# Fitting a minibinder to a diguanylate cyclase

A tryptophan, with its broad aromatic ring, stands out on one helix of this target, a diguanylate cyclase from Gammaproteobacteria. Leucines lie nearby, and the site continues across loops bearing a phenylalanine, a proline and a lysine.

The target sequence: KLAKAQLELTLANQALEKLSLFDSLTGLANRRHFDQTLDKAFKAAQRSKVPMTLIICDIDFFKLYNDHYGHQQGDDCLAQVAAAIGRCMRRPSDLACRYGGEEFTMVLPDTTLEGGWRVAENMRQAVLDKAIPHEKSKAADCVTLSLGVASYFGQIKTPEQLLKQADDALYQAKQKGRNRVELT

The starting binder, 63 residues long: DEERAALKQRFYELDHRFFLRYLNGEPPDEAEVEEMRRLAEKLPDDPIIVDAAEFMERVLAAQ

In silico complex, binder last:
């Protein structure tokens, strides 16, 4: 009686935790999980005097994709892109997240700008290699990703400043023609 | 200690600038490269710095 009820409570708590931390469509971390992880990683980097890197990326012309192919195919595209991104996360400490609609973020502890750039380029290429047709894209004939990379090395005081730097770099990637990685 | 932390901070700042110059097709700053070498010699047990210094040397050797 008691042991059975304890098992059922444990399983229910595990299911609730998944709903609170992970995106159901993609299986990646959700925004809440990302915010918690970024705060912890930034504080750890400050204390240990080590670098960390943040990547923000966006699927190029995704609204046009949904308008042309429909939202069900858009969801399939999101899942495929998320899977490609997830495979680029090599360490248990790395986190990939669906931050919003077609926007993804990655937290890379103990990582310099070069390391972050390599991961970002691997992600860009992995999505490109999926060769998912995108007849309405203005960047290519298939789905592409634009990415902004920012690294902390002791120069700023808050994780919000790092987010801003990565977001500014993403904006530059879009302005310079999309399907590219930009750094700050 | 604070001296070690300051050395690491300086190295990471130079490493960041080195990589940005490399990606932009700009020549390395020779004085900063030499400073990075001296800093890495003072920090031989830091794996991130060791890896970054090795990357720098591979890039320089390929030029």
């Amino acid at each position: 009686k008691l042991a059975k009820a304890q098992l059922e409570l444990t399983l229910a708590n595990q299911a609730l935790e998944k709903l609170s931390l992970f995106d159901s469509l993609t299986g990646l971390a959700n925004r809440r999980h990302f915010d918690q992880t970024l705060d912890k990683a930034f504080k750890a980097a400050q204390r240990s005097k080590v670098p960390m890197t943040l990547i923000i990326c966006d699927i190029d012309f995704f609204k046009l994709y949904n308008d042309h192919y429909g939202h069900q195919q858009g969801d399939d595209c999101l899942a495929q892109v998320a899977a490609a991104i997830g495979r680029c996360m090599r360490r248990p400490s790395d986190l990939a997240c669906r931050y919003g609609g077609e926007e993804f973020t990655m937290v890379l502890p103990d990582t310099t700008l070069e390391g972050g750039w390599r991961v970002a380029e691997n992600m860009r290429q992995a999505v490109l290699d999926k060769a998912i047709p995108h007849e309405k894209s203005k960047a290519a004939d298939c789905v592409t990703l634009s990415l902004g990379v920012a690294s902390y090395f002791g120069q700023i005081k808050t994780p919000e400043q790092l987010l801003k730097q990565a977001d500014d770099a993403l904006y530059q990637a879009k302005q310079k023609g999309r399907n590219r990685v930009e750094l700050t | 200690d604070e001296e070690r932390a300051a050395l690491k901070q300086r190295f990471y700042e130079l490493d960041h600038r080195f990589f940005l110059r490399y990606l932009n097709g700009e020549p390395p700053d020779e004085a900063e490269v030499e400073e990075m070498r001296r800093l890495a010699e003072k920090l031989p047990d830091d794996p991130i710095i060791v890896d970054a210094a090795e990357f720098m040397e591979r890039v320089l050797a390929a030029q």

Every structure and every effect on binding described here comes from computation rather than experiment. Each variant edits the working design, meaning the best binder so far, and is compared with it.

## The first helix, from tryptophan to loops

Q: What does D15E+L23I, in the binder's first helix, do?

A: It scores about level with the working design, which stays unchanged. I23 touches the target's W117 and L183 just as the leucine did. Where D15 grazed the target's T112, the longer E15 rests against it and hydrogen-bonds to the backbone of E114. However, binder K8 loses its hold on target S48 and K49, so gains and losses may cancel.

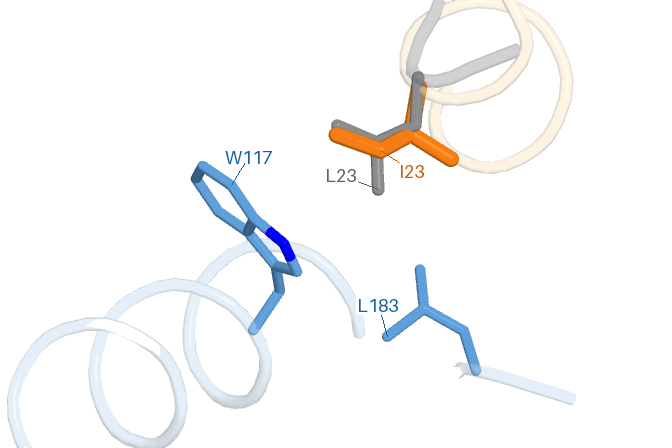
L23I beside W117 and L183, with the old side chain gray, the new one orange and target residues blue. Dashes in these pictures mark polar contacts in a single prediction; the discussion ignores those that don't recur across predictions.

Q: How does Q9R+L23N fare?

A: It scores above the starting binder and becomes the working design. Q9 hydrogen-bonded to the backbone of target F153 and lay against G154, whereas R9 only brushes them. N23 keeps the target's L183 but lets go of W117. These thinner contacts don't explain the gain, and neither edit can be credited alone.

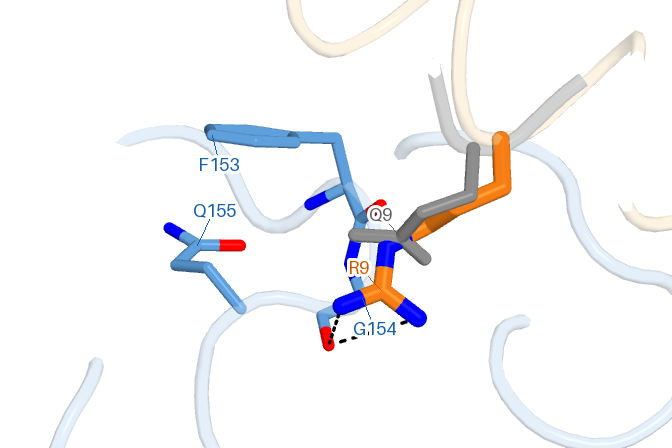
Q9R near the target's F153, G154 and Q155.

Q: What happens with D15T alone?

A: The variant scores far below the working design. D15 only skimmed the target's T112, and T15 has no consistent partner. Elsewhere, binder Y12 gains target V50, and binder R58 approaches the similarly charged target R118. Since glutamate was tolerated in a paired edit, position 15 may prefer an acid, or threonine's branched side chain may suit this helix poorly.

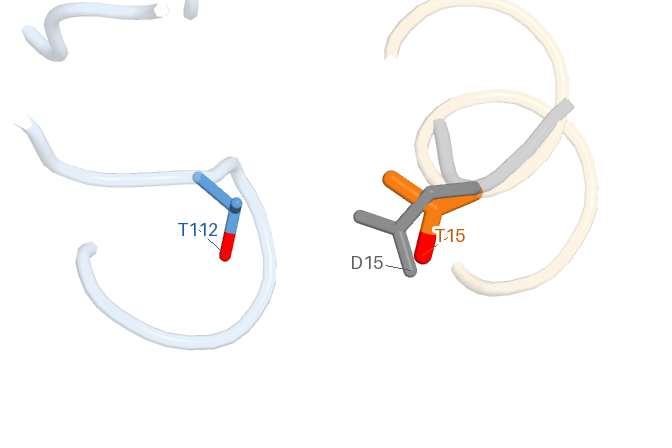
D15T next to the target's T112.

## The proline and lysine loop

Q: What comes of Y12R+I48D, spanning the binder's first and third helices?

A: This pair falls far below the working design, with no reliable binding position predicted. Y12 had rested on the target's P51, and I48 on V50, P51 and D110. Both edits bring charge to a largely nonpolar patch, and D48 could also repel target D110, though their effects can't be separated.

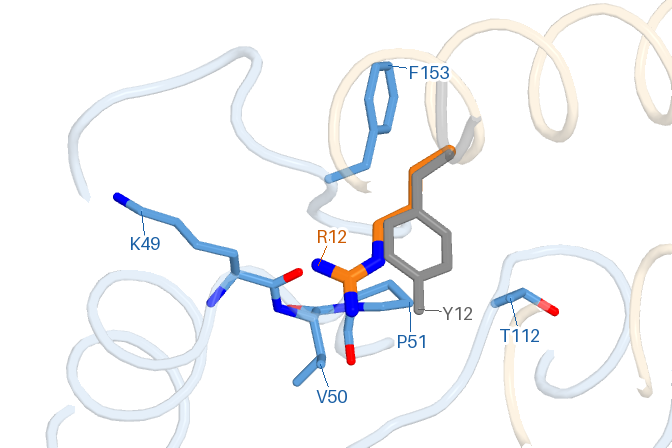
Y12R, laid onto the earlier design's pose, with target K49, V50, P51, T112 and F153.

Q: And A5D, near the start of the first helix?

A: It scores above the working design and is carried forward. A5 hardly reached the target's K49, while D5 lies against it. An acid beside a lysine is a plausible reason for the gain. Binder R58 again nears target R118, so that pairing of like charges is unlikely to explain the D15T result by itself.

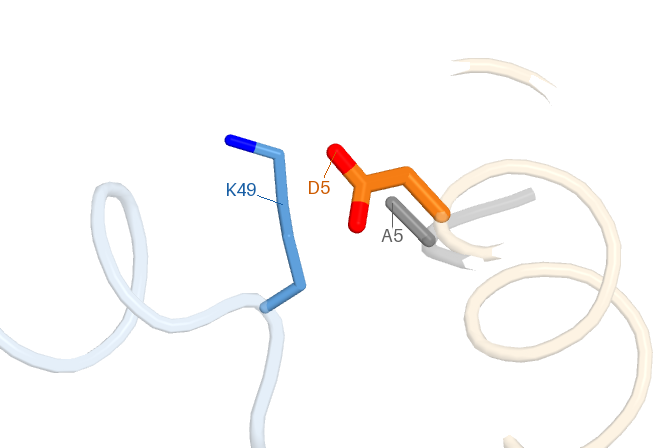
A5D beside the target's K49.

Q: Where does Y12F+N23M land?

A: Above the working design, so both edits are kept. F12 retains the tyrosine's contacts with target P51 and T112 and adds V50, although binder I48 loses P51. M23 holds the target's L183 and recovers W117, which asparagine had missed. Both edits put less polar groups against nonpolar surfaces, and either or both may account for the improvement.

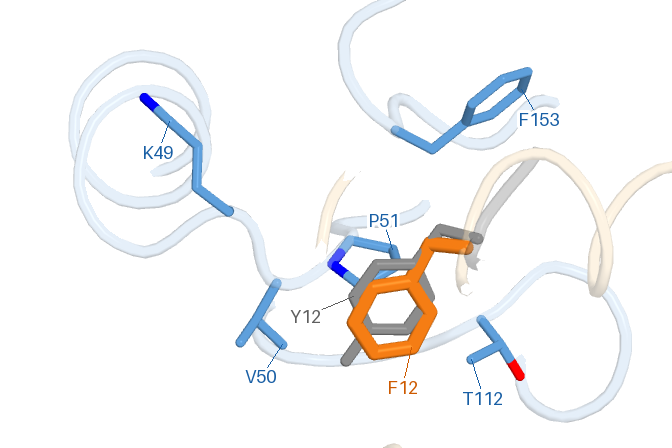
Y12F among the target's K49, V50, P51, T112 and F153.

## The aromatic contacts along the first helix

Q: What is the effect of E13Q+F19D?

A: The pair scores far below the working design, and the binder finds no dependable placement. E13 had leaned on the target's F153, while F19 covered L113, E114, W117 and L183. Replacing that ring with a small acid beside target E114 seems the likelier cause, but E13Q may contribute.

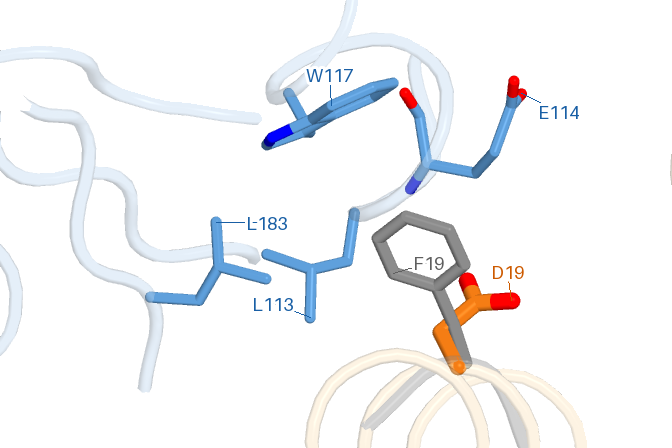
F19D, laid onto the earlier design's pose, facing target L113, E114, W117 and L183.

Q: What does F12W do?

A: It comes in below the working design. W12 keeps the target's P51 and T112, adds F153 and hydrogen-bonds to the backbone of K49. Yet it gives up V50, and binder K8 loses its hydrogen bond to the backbone of target S48. The bulkier ring may gain its contacts at the expense of the surrounding fit.

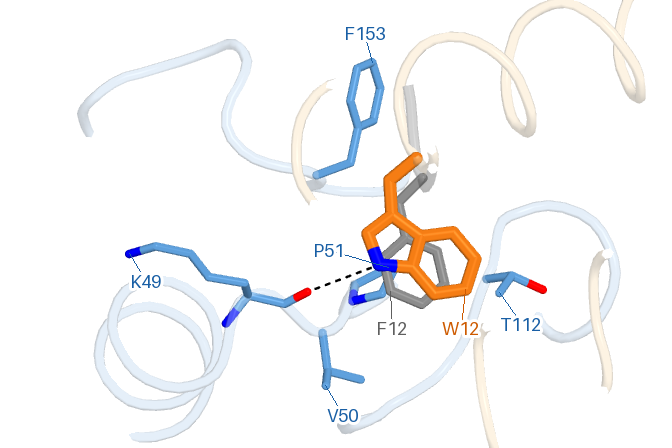
F12W with the target's K49, V50, P51, T112 and F153.

Q: How about F12I at the same position?

A: Isoleucine scores far below the working design. It touches the target's P51 and F153 but misses V50 and T112. Binder I48 regains target P51, while binder K8 loses both S48 and K49. Being nonpolar is apparently not enough here, and a flat ring probably spans these loops better than a short branched chain.

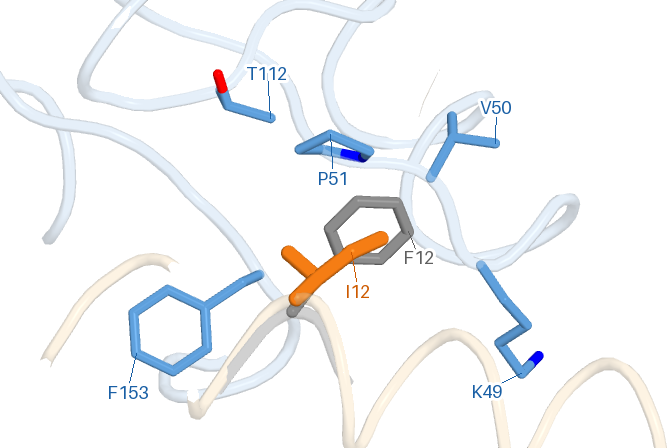
F12I with the target's K49, V50, P51, T112 and F153.

Q: What follows from R9Y+F19K?

A: The result is far below the working design, and the predicted placement is uncertain. In the working design, R9 lies against the target's G154 and K49, despite sharing the lysine's charge. K19 replaces the ring that covered target L113, W117 and L183. A positive charge may suit that greasy patch no better than a negative one, though R9Y could share the blame.

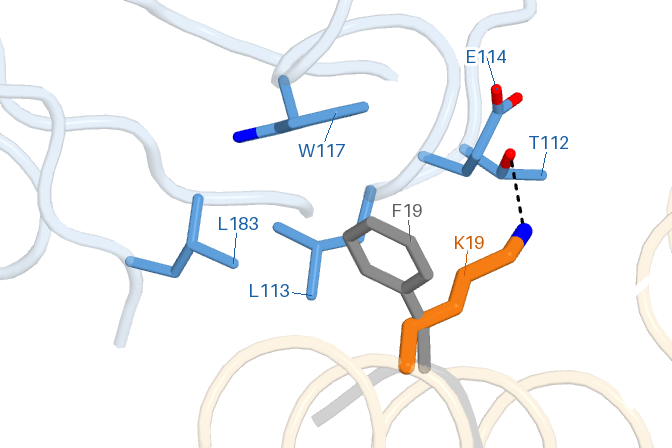
F19K near the target's T112, L113, E114, W117 and L183.

## The leucine patch and the target's C-terminus

Q: How does R9Q+L20A compare?

A: It scores below the working design. Q9 escapes the like charge of target K49 but also loses that contact, and only grazes F153 and G154. L20 had nestled against the target's L113, L183 and T184, whereas A20 makes no lasting contact. Lost nonpolar packing is a reasonable explanation, but neither edit is tested alone.

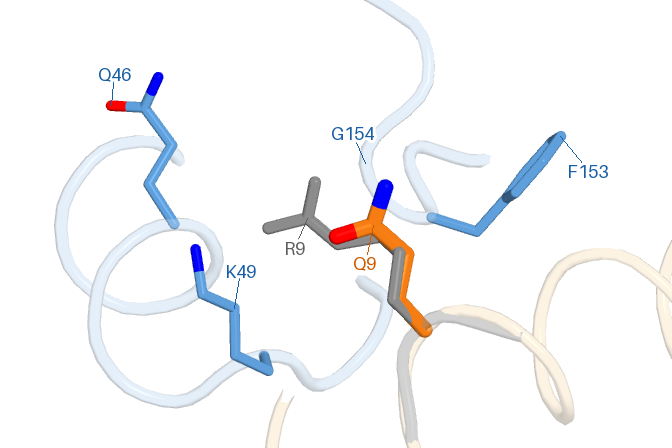
R9Q near the target's Q46, K49, F153 and G154.

Q: What happens with H16F?

A: This single edit drops the binder far below the working design, leaving no trustworthy pose. H16 sat against the target's L113 and F153 and hydrogen-bonded to the backbone of T184, its last residue. Phenylalanine is larger and cannot form that bond, which suggests that this spot needs a compact ring with a polar atom.

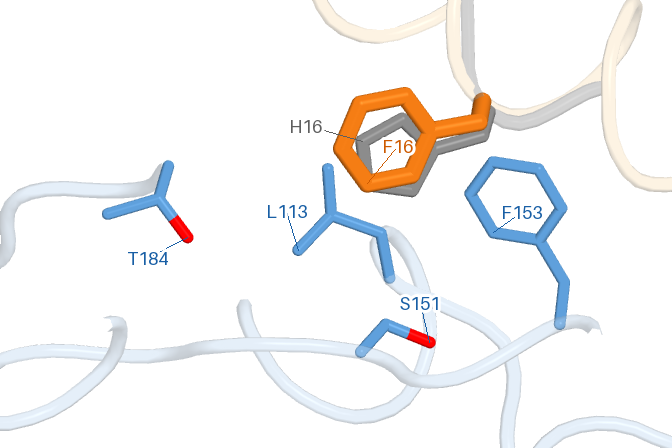
H16F with the target's L113, S151, F153 and T184.

Q: And H16Y+F19R?

A: Together they score far below the working design, and the binder settles in a different pose. Y16 leaves the histidine's partners, hydrogen-bonding instead to target E121, R124 and the backbone of V181, and touching R180. R19 abandons the target's W117 patch and sits near the similarly charged R180. The new hydrogen bonds seemingly cannot make up for the original fit.

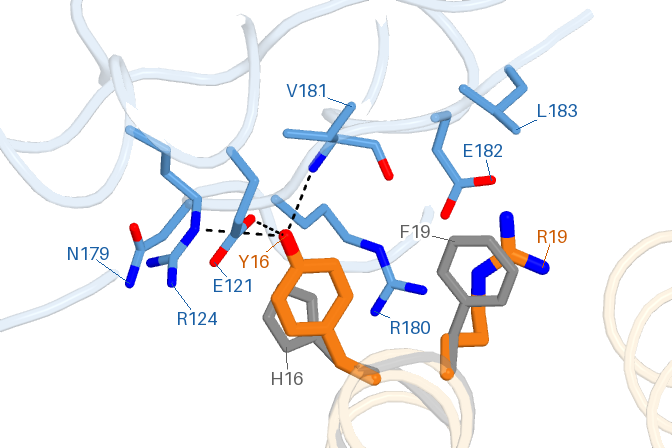
H16Y+F19R, with the old binder laid onto the new pose, near target E121, R124, R180 and V181.

## Ring positions facing the proline and tryptophan

Q: What does F12Y+I48S give?

A: A variant that scores below the working design. Y12 keeps the target's P51 and T112 but trades V50 for K49. S48 on the binder barely reaches target V50, which I48 had rested against. Both edits add a hydroxyl and loosen contact with that valine, so either could be responsible.

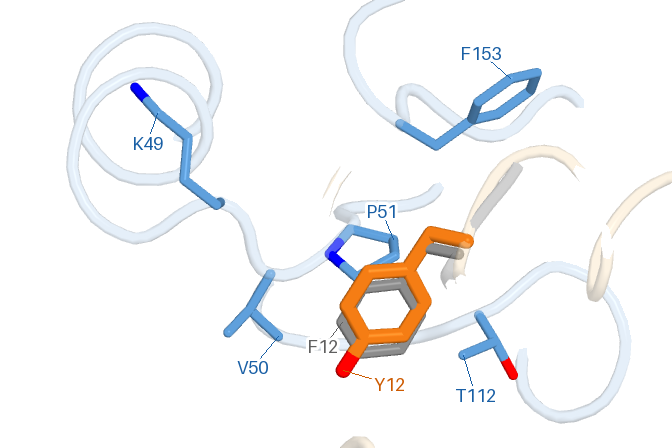
F12Y among the target's K49, V50, P51, T112 and F153.

Q: How does E13V+F19Y turn out?

A: It scores far below the working design, with no convincing pose. V13 puts a branched residue where glutamate met the target's F153. Y19 keeps a ring but adds a hydroxyl, which the patch around target L113, W117 and L183 may not accommodate. The paired edits leave the cause open.

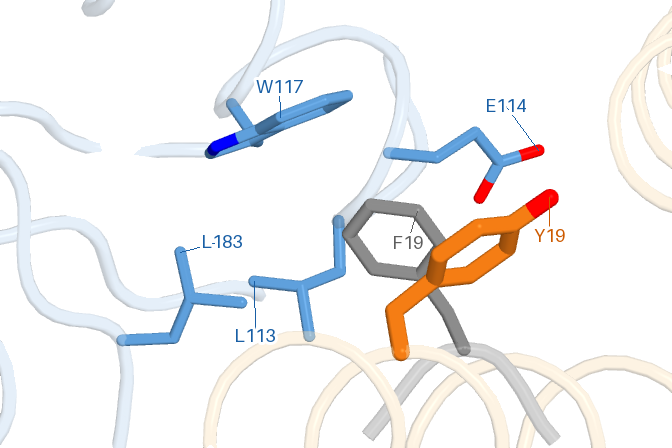
F19Y beside the target's L113, E114, W117 and L183.

## What this target wants

The best design carries A5D+Q9R+Y12F+L23M relative to the start. It scores far above the starting binder, and its interface is predicted with confidence.

Its sequence: DEERDALKRRFFELDHRFFLRYMNGEPPDEAEVEEMRRLAEKLPDDPIIVDAAEFMERVLAAQ

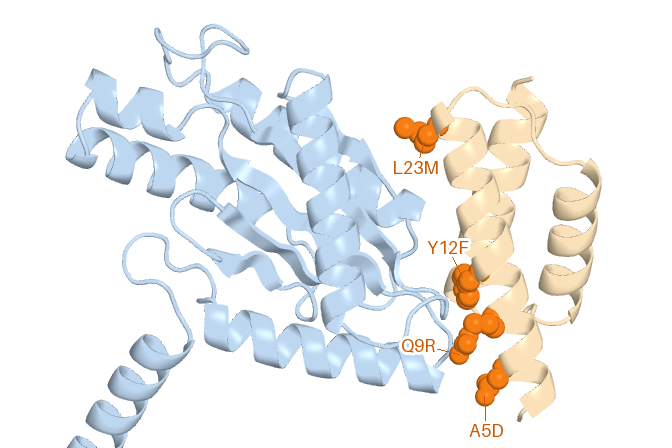
The final complex, with the target pale blue, the binder pale orange and side chains that differ from the start as orange spheres.

The predictions favor a first helix that lays nonpolar side chains across the target's L113, W117 and L183: phenylalanine at binder position 19, leucine at 20 and methionine at 23. Every replacement of F19 scores far lower, though always alongside another edit. Binder H16 supplies a hydrogen bond to the backbone of target T184, and neither larger ring tried substitutes for it.

At the target's V50 and P51, the predictions favor phenylalanine at binder position 12 over tryptophan or isoleucine, with I48 alongside. Near target K49, they favor an acid at binder position 5, with K8 bonding to the backbone of target S48. Binder R9 and E13 are retained, but their individual value is unresolved.

The changes to avoid, by these predictions, are threonine at binder position 15, phenylalanine at 16 and, more tentatively, charged or polar groups at 19 and 48 or a shortened side chain at 20.